The target is the putative zinc ribbon domain-containing protein from Vagococcus salmoninarum.

Target sequence: MDKNCQSCGMPLIKKGQSQQGTEKDQSLSWHFCHLCYLDGAFCAPEMTMEEMLTIGKVGIQESNNHPLVKKLMIWGYPFQLKKLKRWQA

Starting nanobody, numbered sequentially along the chain: EVQLVESGGGLVQTGDSLRLSCAASGSTRPIIMMAWFRQAPGKQRELVARVILTGTTGYADFAKVRFTISRDTAKQTVYLQMSSLRPEDTAVYYCAVINFGGVYWGQGTQVTVSS

Predicted starting complex, target first:
């Protein structure tokens, strides 16, 4: 199982709780989170990587992290995102 | 945490138009996506249309020509304009909202299209 969602980069396990999306048979996804992936499909398959960057940066700002940590996460996010399976062509 | 109020459903005739509305309230986090789904008797729930935070829209193939999703950001309300309705569009239509905390569903509004 991947540690981070291969679509948006969020952790698939948070404080012992699953953040995994679902496959068509309702089993938990090994690759994608519940905000990105449902019933074996991406919730917004037409989304561009640039749009995911915008959305993911908002998510980092809204997270429960120290402001300096958030700033570092946002600076690194484009590099993380382009390595994720969804965005590799 | 997010409450959804759907409206605009009803009984119409083939060829008529309807506009569905869904007002979201109580979201303390930014809304990522607002969407319409439908479920006809004996069928699984299926996506109709969605709009994401950036304003980009997506549609199921059956909806591309006849349906338009739009959002009023100030009111946190999403609309589905349905045109040229057919009996096969008969279903309960559900509003869905995704924020950074989760996925939230409305109770549904019935749309019935008679021939």
């Amino acid at each position: 199982m991947d540690k981070n969602c291969q679509s948006c980069g969020m952790p698939l396990i948070k404080k012992g709780q699953s953040q995994q999306g679902t496959e068509k048979d309702q089993s938990l996804s090994w690759h994608f989170c519940h905000l990105c992936y449902l019933d074996g499909a991406f919730c917004a398959p037409e989304m561009t990587m640039e749009e995911m960057l915008t959305i993911g940066k908002v998510g980092i700002q809204e997270s429960n992290n120290h402001p300096l940590v958030k700033k570092l996460m946002i600076w690194g996010y484009p590099f993380q995102l382009k390595k994720l399976k969804r965005w590799q062509a | 945490e997010v409450q959804l109020v759907e409206s605009g459903g009803g009984l119409v005739q083939t060829g008529d138009s309807l506009r569905l509305s869904c007002a979201a309230s109580g979201s303390t986090r930014p809304i990522i996506m607002m969407a319409w789904f439908r479920q006809a008797p004996g069928k699984q729930r299926e996506l109709v249309a969605r709009v994401i935070l950036t304003g980009t829209t997506g549609y199921a193939d059956f909806a591309k020509v006849r349906f338009t999703i739009s959002r009023d950001t100030a009111k946190q309300t999403v609309y589905l304009q349905m045109s040229s309705l057919r009996p096969e569009d008969t279903a309960v239509y559900y509003c869905a909202v995704i924020n950074f905390g989760g996925v939230y569903w409305g109770q549904g509004t019935q749309v019935t299209v008679s021939s």

All structures and effects on binding were computed, and none was tested experimentally.

## Position 30

The p.Pro30Thr substitution in CDR1 was predicted to be beneficial. Proline had rested against the target's helical Val58 and Glu62. Threonine kept the Val58 contact and hydrogen-bonded to Glu62 through both backbone and side chain, probably profiting from two donors that proline lacks. This mutant became the incumbent.

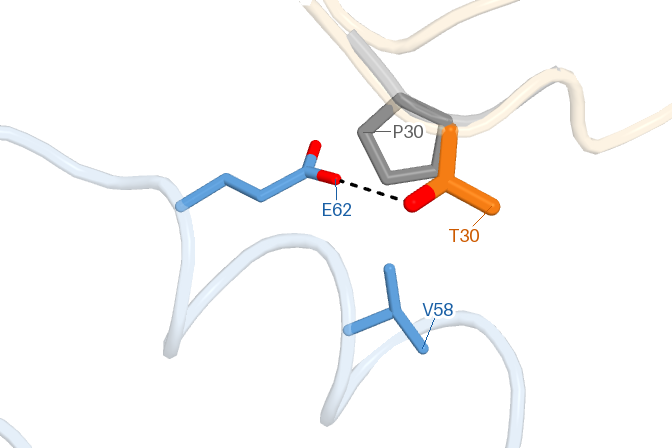
The p.Pro30Thr site, with the old side chain gray, the new one orange, and target Val58 and Glu62 blue. Only one of the repeated predictions is pictured each time, with dashes for its possible hydrogen bonds; the description keeps to bonds found in a majority of the models.

## Position 50

Modelling suggested that p.Arg50Phe, in CDR2, hurt binding badly. Arginine had formed a salt bridge with target Glu46, hydrogen-bonded to the Cys43 backbone and lain against Ala44 and Pro45. Phenylalanine can make neither polar interaction with this loop, and the mutant could not be placed reliably.

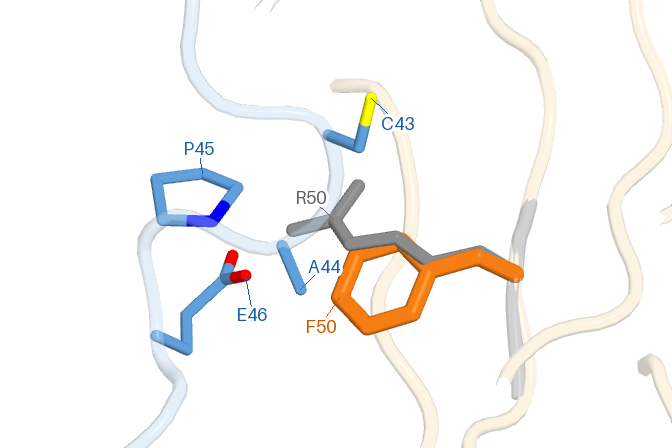
The p.Arg50Phe mutant laid onto the earlier pose, beside target Cys43, Ala44, Pro45 and Glu46.

## Positions 53 and 56

With p.Leu53Phe and p.Thr56Asn in CDR2, estimated affinity exceeded the incumbent's, and both were kept. Leucine had touched only target Ile55, whereas the broader ring covered Thr54, Ile55 and Val58 on that helix. Asparagine preserved threonine's hydrogen bond to target Glu51. Either substitution could have contributed.

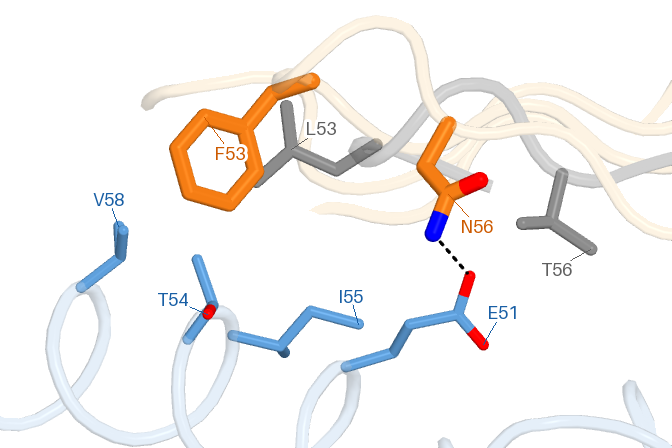
The p.Leu53Phe and p.Thr56Asn sites with target Glu51, Thr54, Ile55 and Val58.

## Position 52

For p.Ile52Lys, the computed effect was strongly unfavorable. This CDR2 isoleucine had sat against target Glu51 and Ile55, and the mutant found no convincing pose. Despite the nearby acid, the site may need a branched hydrophobe more than a charge.

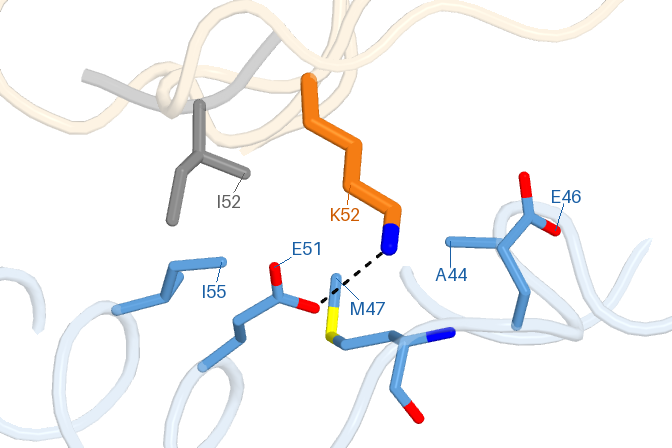
The p.Ile52Lys site among target Glu46, Met47, Glu51 and Ile55.

## Positions 52 and 59

Pairing p.Ile52Lys with p.Tyr59Leu was predicted to be highly detrimental. The binder's Tyr59 had only grazed target Glu46, while Ile52 had leaned on Glu51 and Ile55. No dependable complex emerged, which the lysine alone could explain.

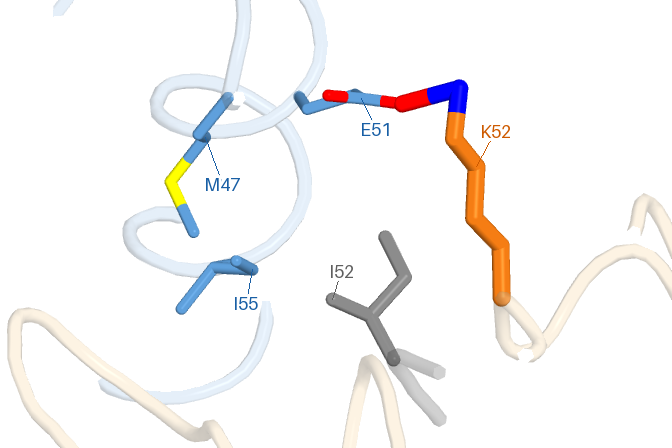
The p.Ile52Lys substitution near target Met47, Glu51 and Ile55.

## Positions 29 and 54

Together, p.Arg29Val and p.Thr54Arg appeared to weaken modelled binding severely. The binder's Arg29 had merely brushed target Glu62, and its Thr54 the target's own Thr54. The mutant's pose was uncertain, and such slight contacts did not explain the loss.

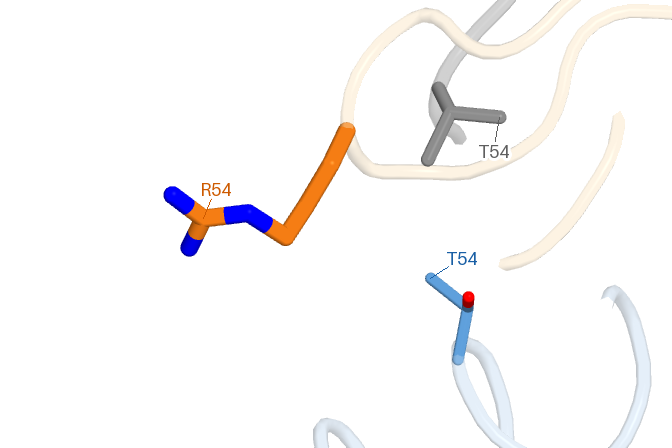
The binder's p.Thr54Arg substitution opposite target Thr54.

## Tryptophan at 50

The estimated affinity of p.Arg50Trp fell far below the incumbent's. Arginine had touched target Ala44 and bridged both Glu46 and Glu51. A bulky, neutral indole cannot pair with those acids, plausibly why no clear binding mode emerged.

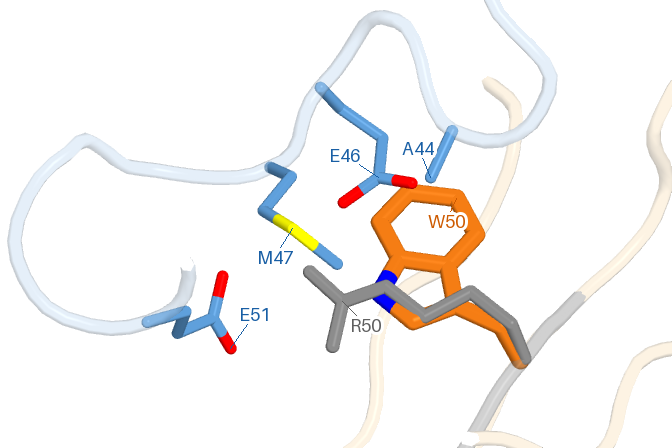
The p.Arg50Trp mutant laid onto the earlier pose, with target Ala44, Glu46 and Glu51.

## Lysine at 50

The predicted effect of p.Arg50Lys was strongly unfavorable. Lysine retained the charge that had paired with target Glu46 and Glu51, yet gave no trustworthy pose. Arginine's longer reach and fan of hydrogen-bond donors therefore probably mattered as well.

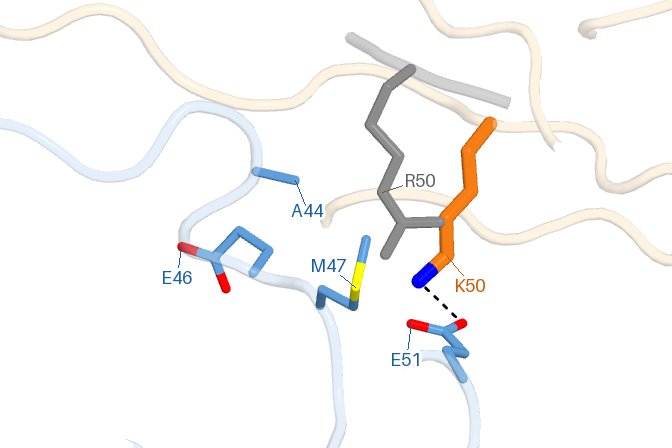
The p.Arg50Lys site with target Ala44, Glu46 and Glu51.

## Positions 50 and 53

The combination of p.Arg50Leu and p.Phe53Leu was computed to be very detrimental. It removed both the charge facing target Glu46 and Glu51 and the ring covering target Thr54, Ile55 and Val58. The pose was unresolved, and the two costs could not be separated.

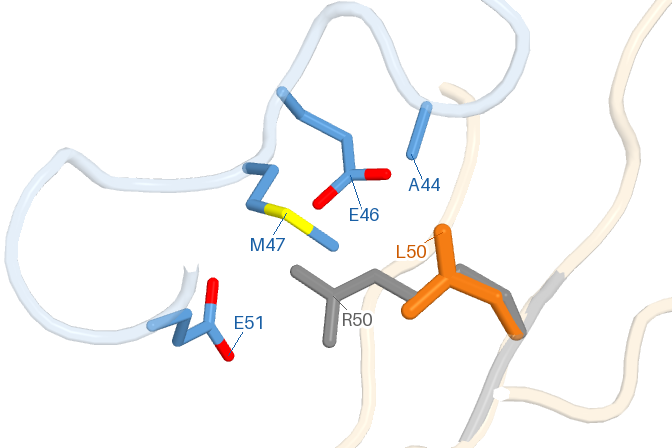
The p.Arg50Leu substitution laid onto the earlier pose, near target Ala44, Glu46 and Glu51.

## Position 53

In the models, p.Phe53Arg seemed to damage binding greatly. Phenylalanine had covered target Thr54, Ile55 and Val58, and its replacement left no credible pose. A charged group presumably suited that largely nonpolar helix face poorly.

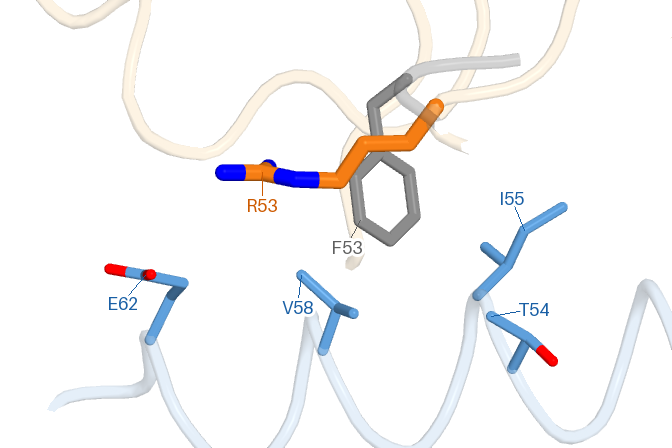
The p.Phe53Arg site with target Thr54, Ile55, Val58 and Glu62.

## Positions 52 and 102

With p.Ile52Asn and p.Gly102Tyr, expected affinity was much lower than the incumbent's. Ile52 had contacted target Glu51 and Ile55, while Gly102 in CDR3 had skimmed target His34 and Leu35. The mutant could not be positioned with confidence; lost hydrophobic packing, crowding by tyrosine, or both may have been responsible.

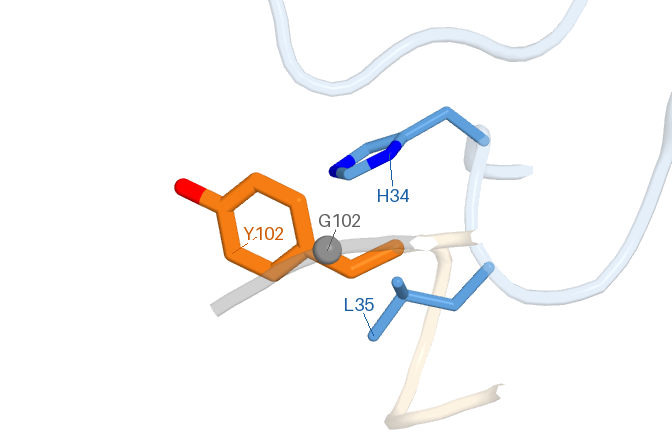
The p.Gly102Tyr substitution laid onto the earlier pose, beside target His34 and Leu35.

## Position 103

For p.Val103Trp in CDR3, the predicted effect was favorable, making this mutant the incumbent. Valine had touched target Leu35. Tryptophan reached target Leu38 and Cys43 and hydrogen-bonded to the His34 backbone, while framework Phe37 also gained contact with target Leu38. The indole's broad face and NH donor apparently suited loops offering both nonpolar side chains and accessible backbone.

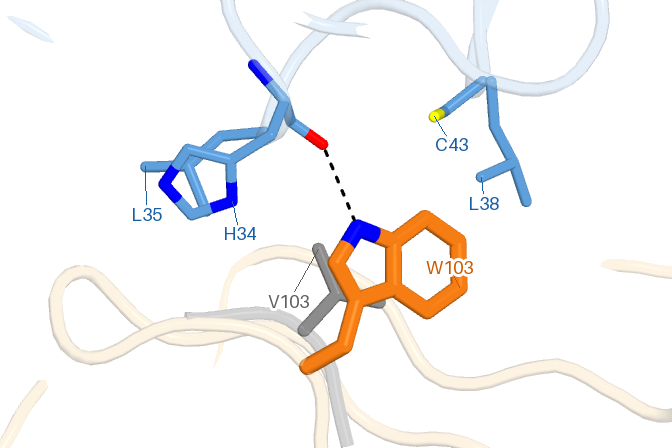
The p.Val103Trp site with target His34, Leu35, Leu38 and Cys43.

## Methionine at 50

The computed verdict on p.Arg50Met was strongly detrimental. Methionine might imitate arginine's packing against target Ala44 and Pro45, but not its bonds to Glu46 and the Cys43 backbone. No reliable pose appeared, suggesting that a long, flexible chain was insufficient.

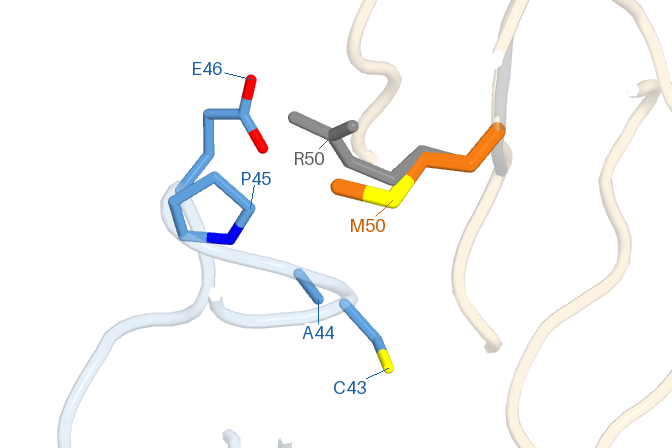
The p.Arg50Met mutant laid onto the earlier pose, with target Cys43, Ala44, Pro45 and Glu46.

## Positions 57 and 100

Introducing p.Thr57His with p.Phe100Tyr seemed to hurt predicted binding, and the pair was dropped. Thr57 had made no steady contact, and histidine scarcely reached target Glu51. Tyrosine kept phenylalanine's contacts with target Ile55 and Gly59, adding Val58, Glu62 and a hydrogen bond to the Ile55 backbone. However, the binder's Thr30 lost its Val58 contact and its backbone bond to Glu62, possibly offsetting those gains.

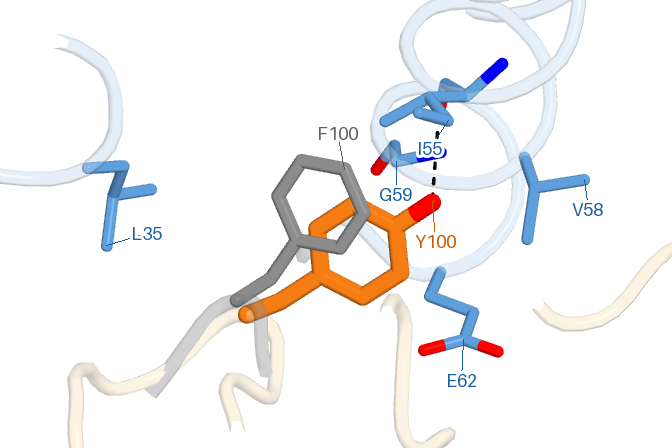
The p.Phe100Tyr site with target Ile55, Val58, Gly59 and Glu62.

## Positions 99 and 103

The mutant carrying p.Asn99Asp and p.Trp103Ser had an estimated affinity far below the incumbent's. Binder residue 99 stayed at the fringe of target Leu35. Serine lost tryptophan's packing against target Leu38 and Cys43 and its bond to the His34 backbone. That seemed the likelier cause, although adding aspartate against an acidic target may also have hurt.

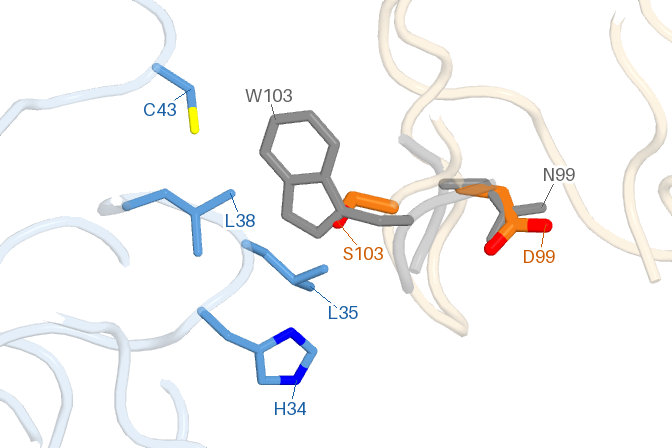
The p.Trp103Ser and p.Asn99Asp sites with target His34, Leu35, Leu38 and Cys43.

## Position 56

The reversion p.Asn56Thr had an unfavorable computed effect, so asparagine stayed. Both residues hydrogen-bonded to target Glu51, and threonine even packed against it, so local contacts did not explain the preference. Shifts elsewhere, including binder Phe37 parting from target Leu38, may have counted.

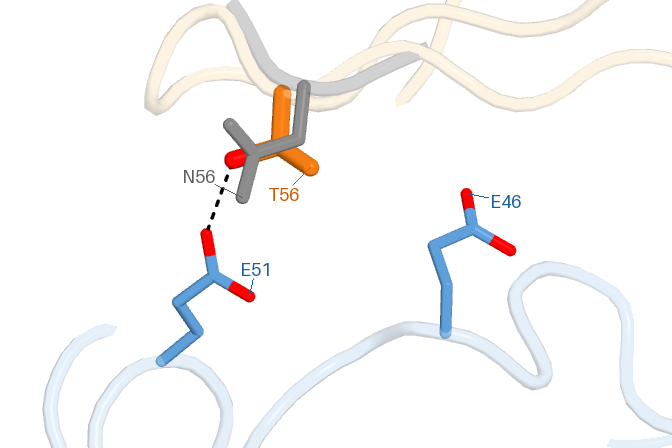
The p.Asn56Thr site with target Glu46 and Glu51.

## Positions 98 and 100

Combining p.Ile98Met and p.Phe100Tyr in CDR3 was predicted to be beneficial, and both joined the incumbent. Methionine kept isoleucine's contact with target Leu35 but lost Cys43. Tyrosine extended the ring's packing to target Val58 and Glu62 and hydrogen-bonded to the backbones of Ile55 and Gly59. Those bonds plausibly helped, but tyrosine had fared worse alongside p.Thr57His and was never tried alone, so the credit belonged to the pair.

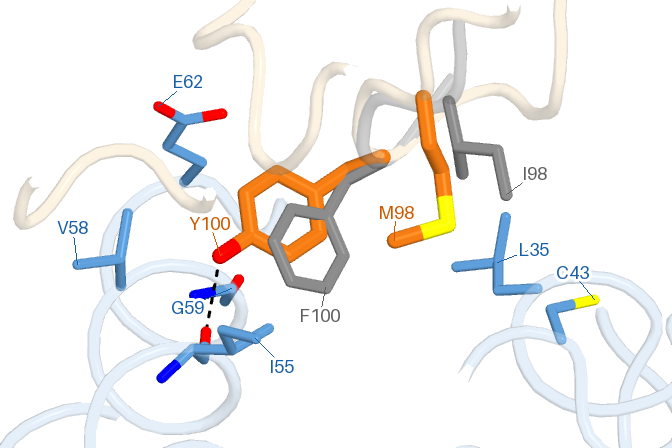
The p.Phe100Tyr and p.Ile98Met sites with target Leu35, Cys43, Ile55, Val58, Gly59 and Glu62.

## Positions 53 and 98

Together, p.Phe53Ile and p.Met98Ile appeared to reduce modelled binding. Ile53 held only target Ile55, giving up the ring's contacts with Thr54 and Val58, while either residue at 98 touched target Leu35. Reduced coverage of the helix was a reasonable explanation, though neither substitution was isolated.

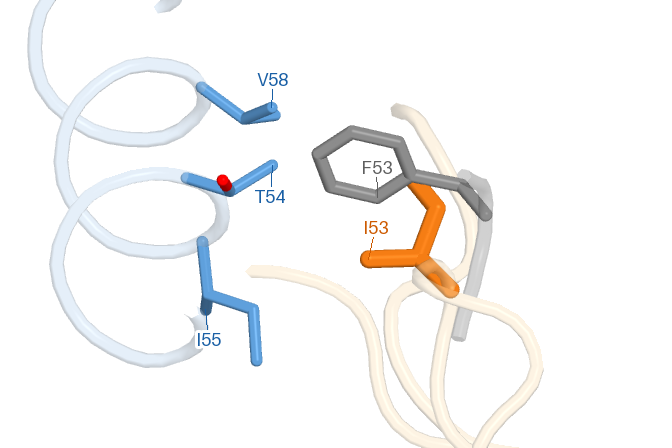
The p.Phe53Ile site with target Thr54, Ile55 and Val58.

## Position 102

The affinity of p.Gly102Leu was estimated to be far lower than the incumbent's. Glycine had lain at the edge of target His34 and Leu35, and leucine yielded no well-defined pose. As with the earlier tyrosine, there may have been too little room, or CDR3 may have needed glycine's flexibility.

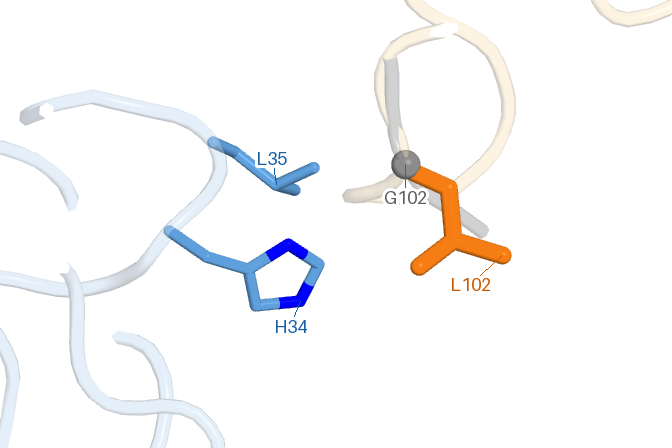
The p.Gly102Leu mutant laid onto the earlier pose, beside target His34 and Leu35.

## What the predictions favor

The best design carried p.Pro30Thr, p.Leu53Phe, p.Thr56Asn, p.Ile98Met, p.Phe100Tyr and p.Val103Trp. Its interface was modelled confidently, and it was predicted to bind far better than the starting nanobody.

Final sequence: EVQLVESGGGLVQTGDSLRLSCAASGSTRTIIMMAWFRQAPGKQRELVARVIFTGNTGYADFAKVRFTISRDTAKQTVYLQMSSLRPEDTAVYYCAVMNYGGWYWGQGTQVTVSS

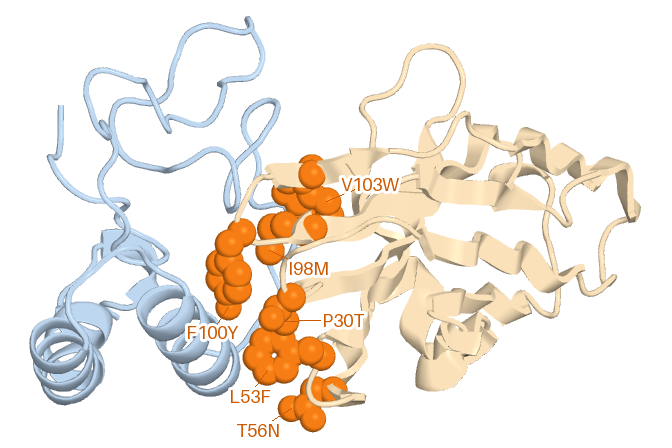
The final complex, with the target pale blue, the binder pale orange and side chains that differ from the start as orange spheres.

The predictions favor arginine at binder position 50, facing target Glu46 and Glu51; even lysine was a poor replacement. Along the target helix from Glu51 to Glu62, they favor hydrophobic Ile52 and aromatic Phe53, flanked by hydrogen-bonding Asn56 and Thr30, with Tyr100 supported in combination with Met98. Against the target loops around Leu35, Leu38 and Cys43, they favor a large aromatic that can also bond to backbone, as Trp103 did. Framework Gln44 and Arg45 engaged target Asp39, but were never varied.

The models argue against replacing Arg50, putting positive charge at 52 or 53 merely because the target is acidic, and adding bulk at Gly102. Less directly, the paired substitutions also argue against shrinking the aromatics at 53 and 103.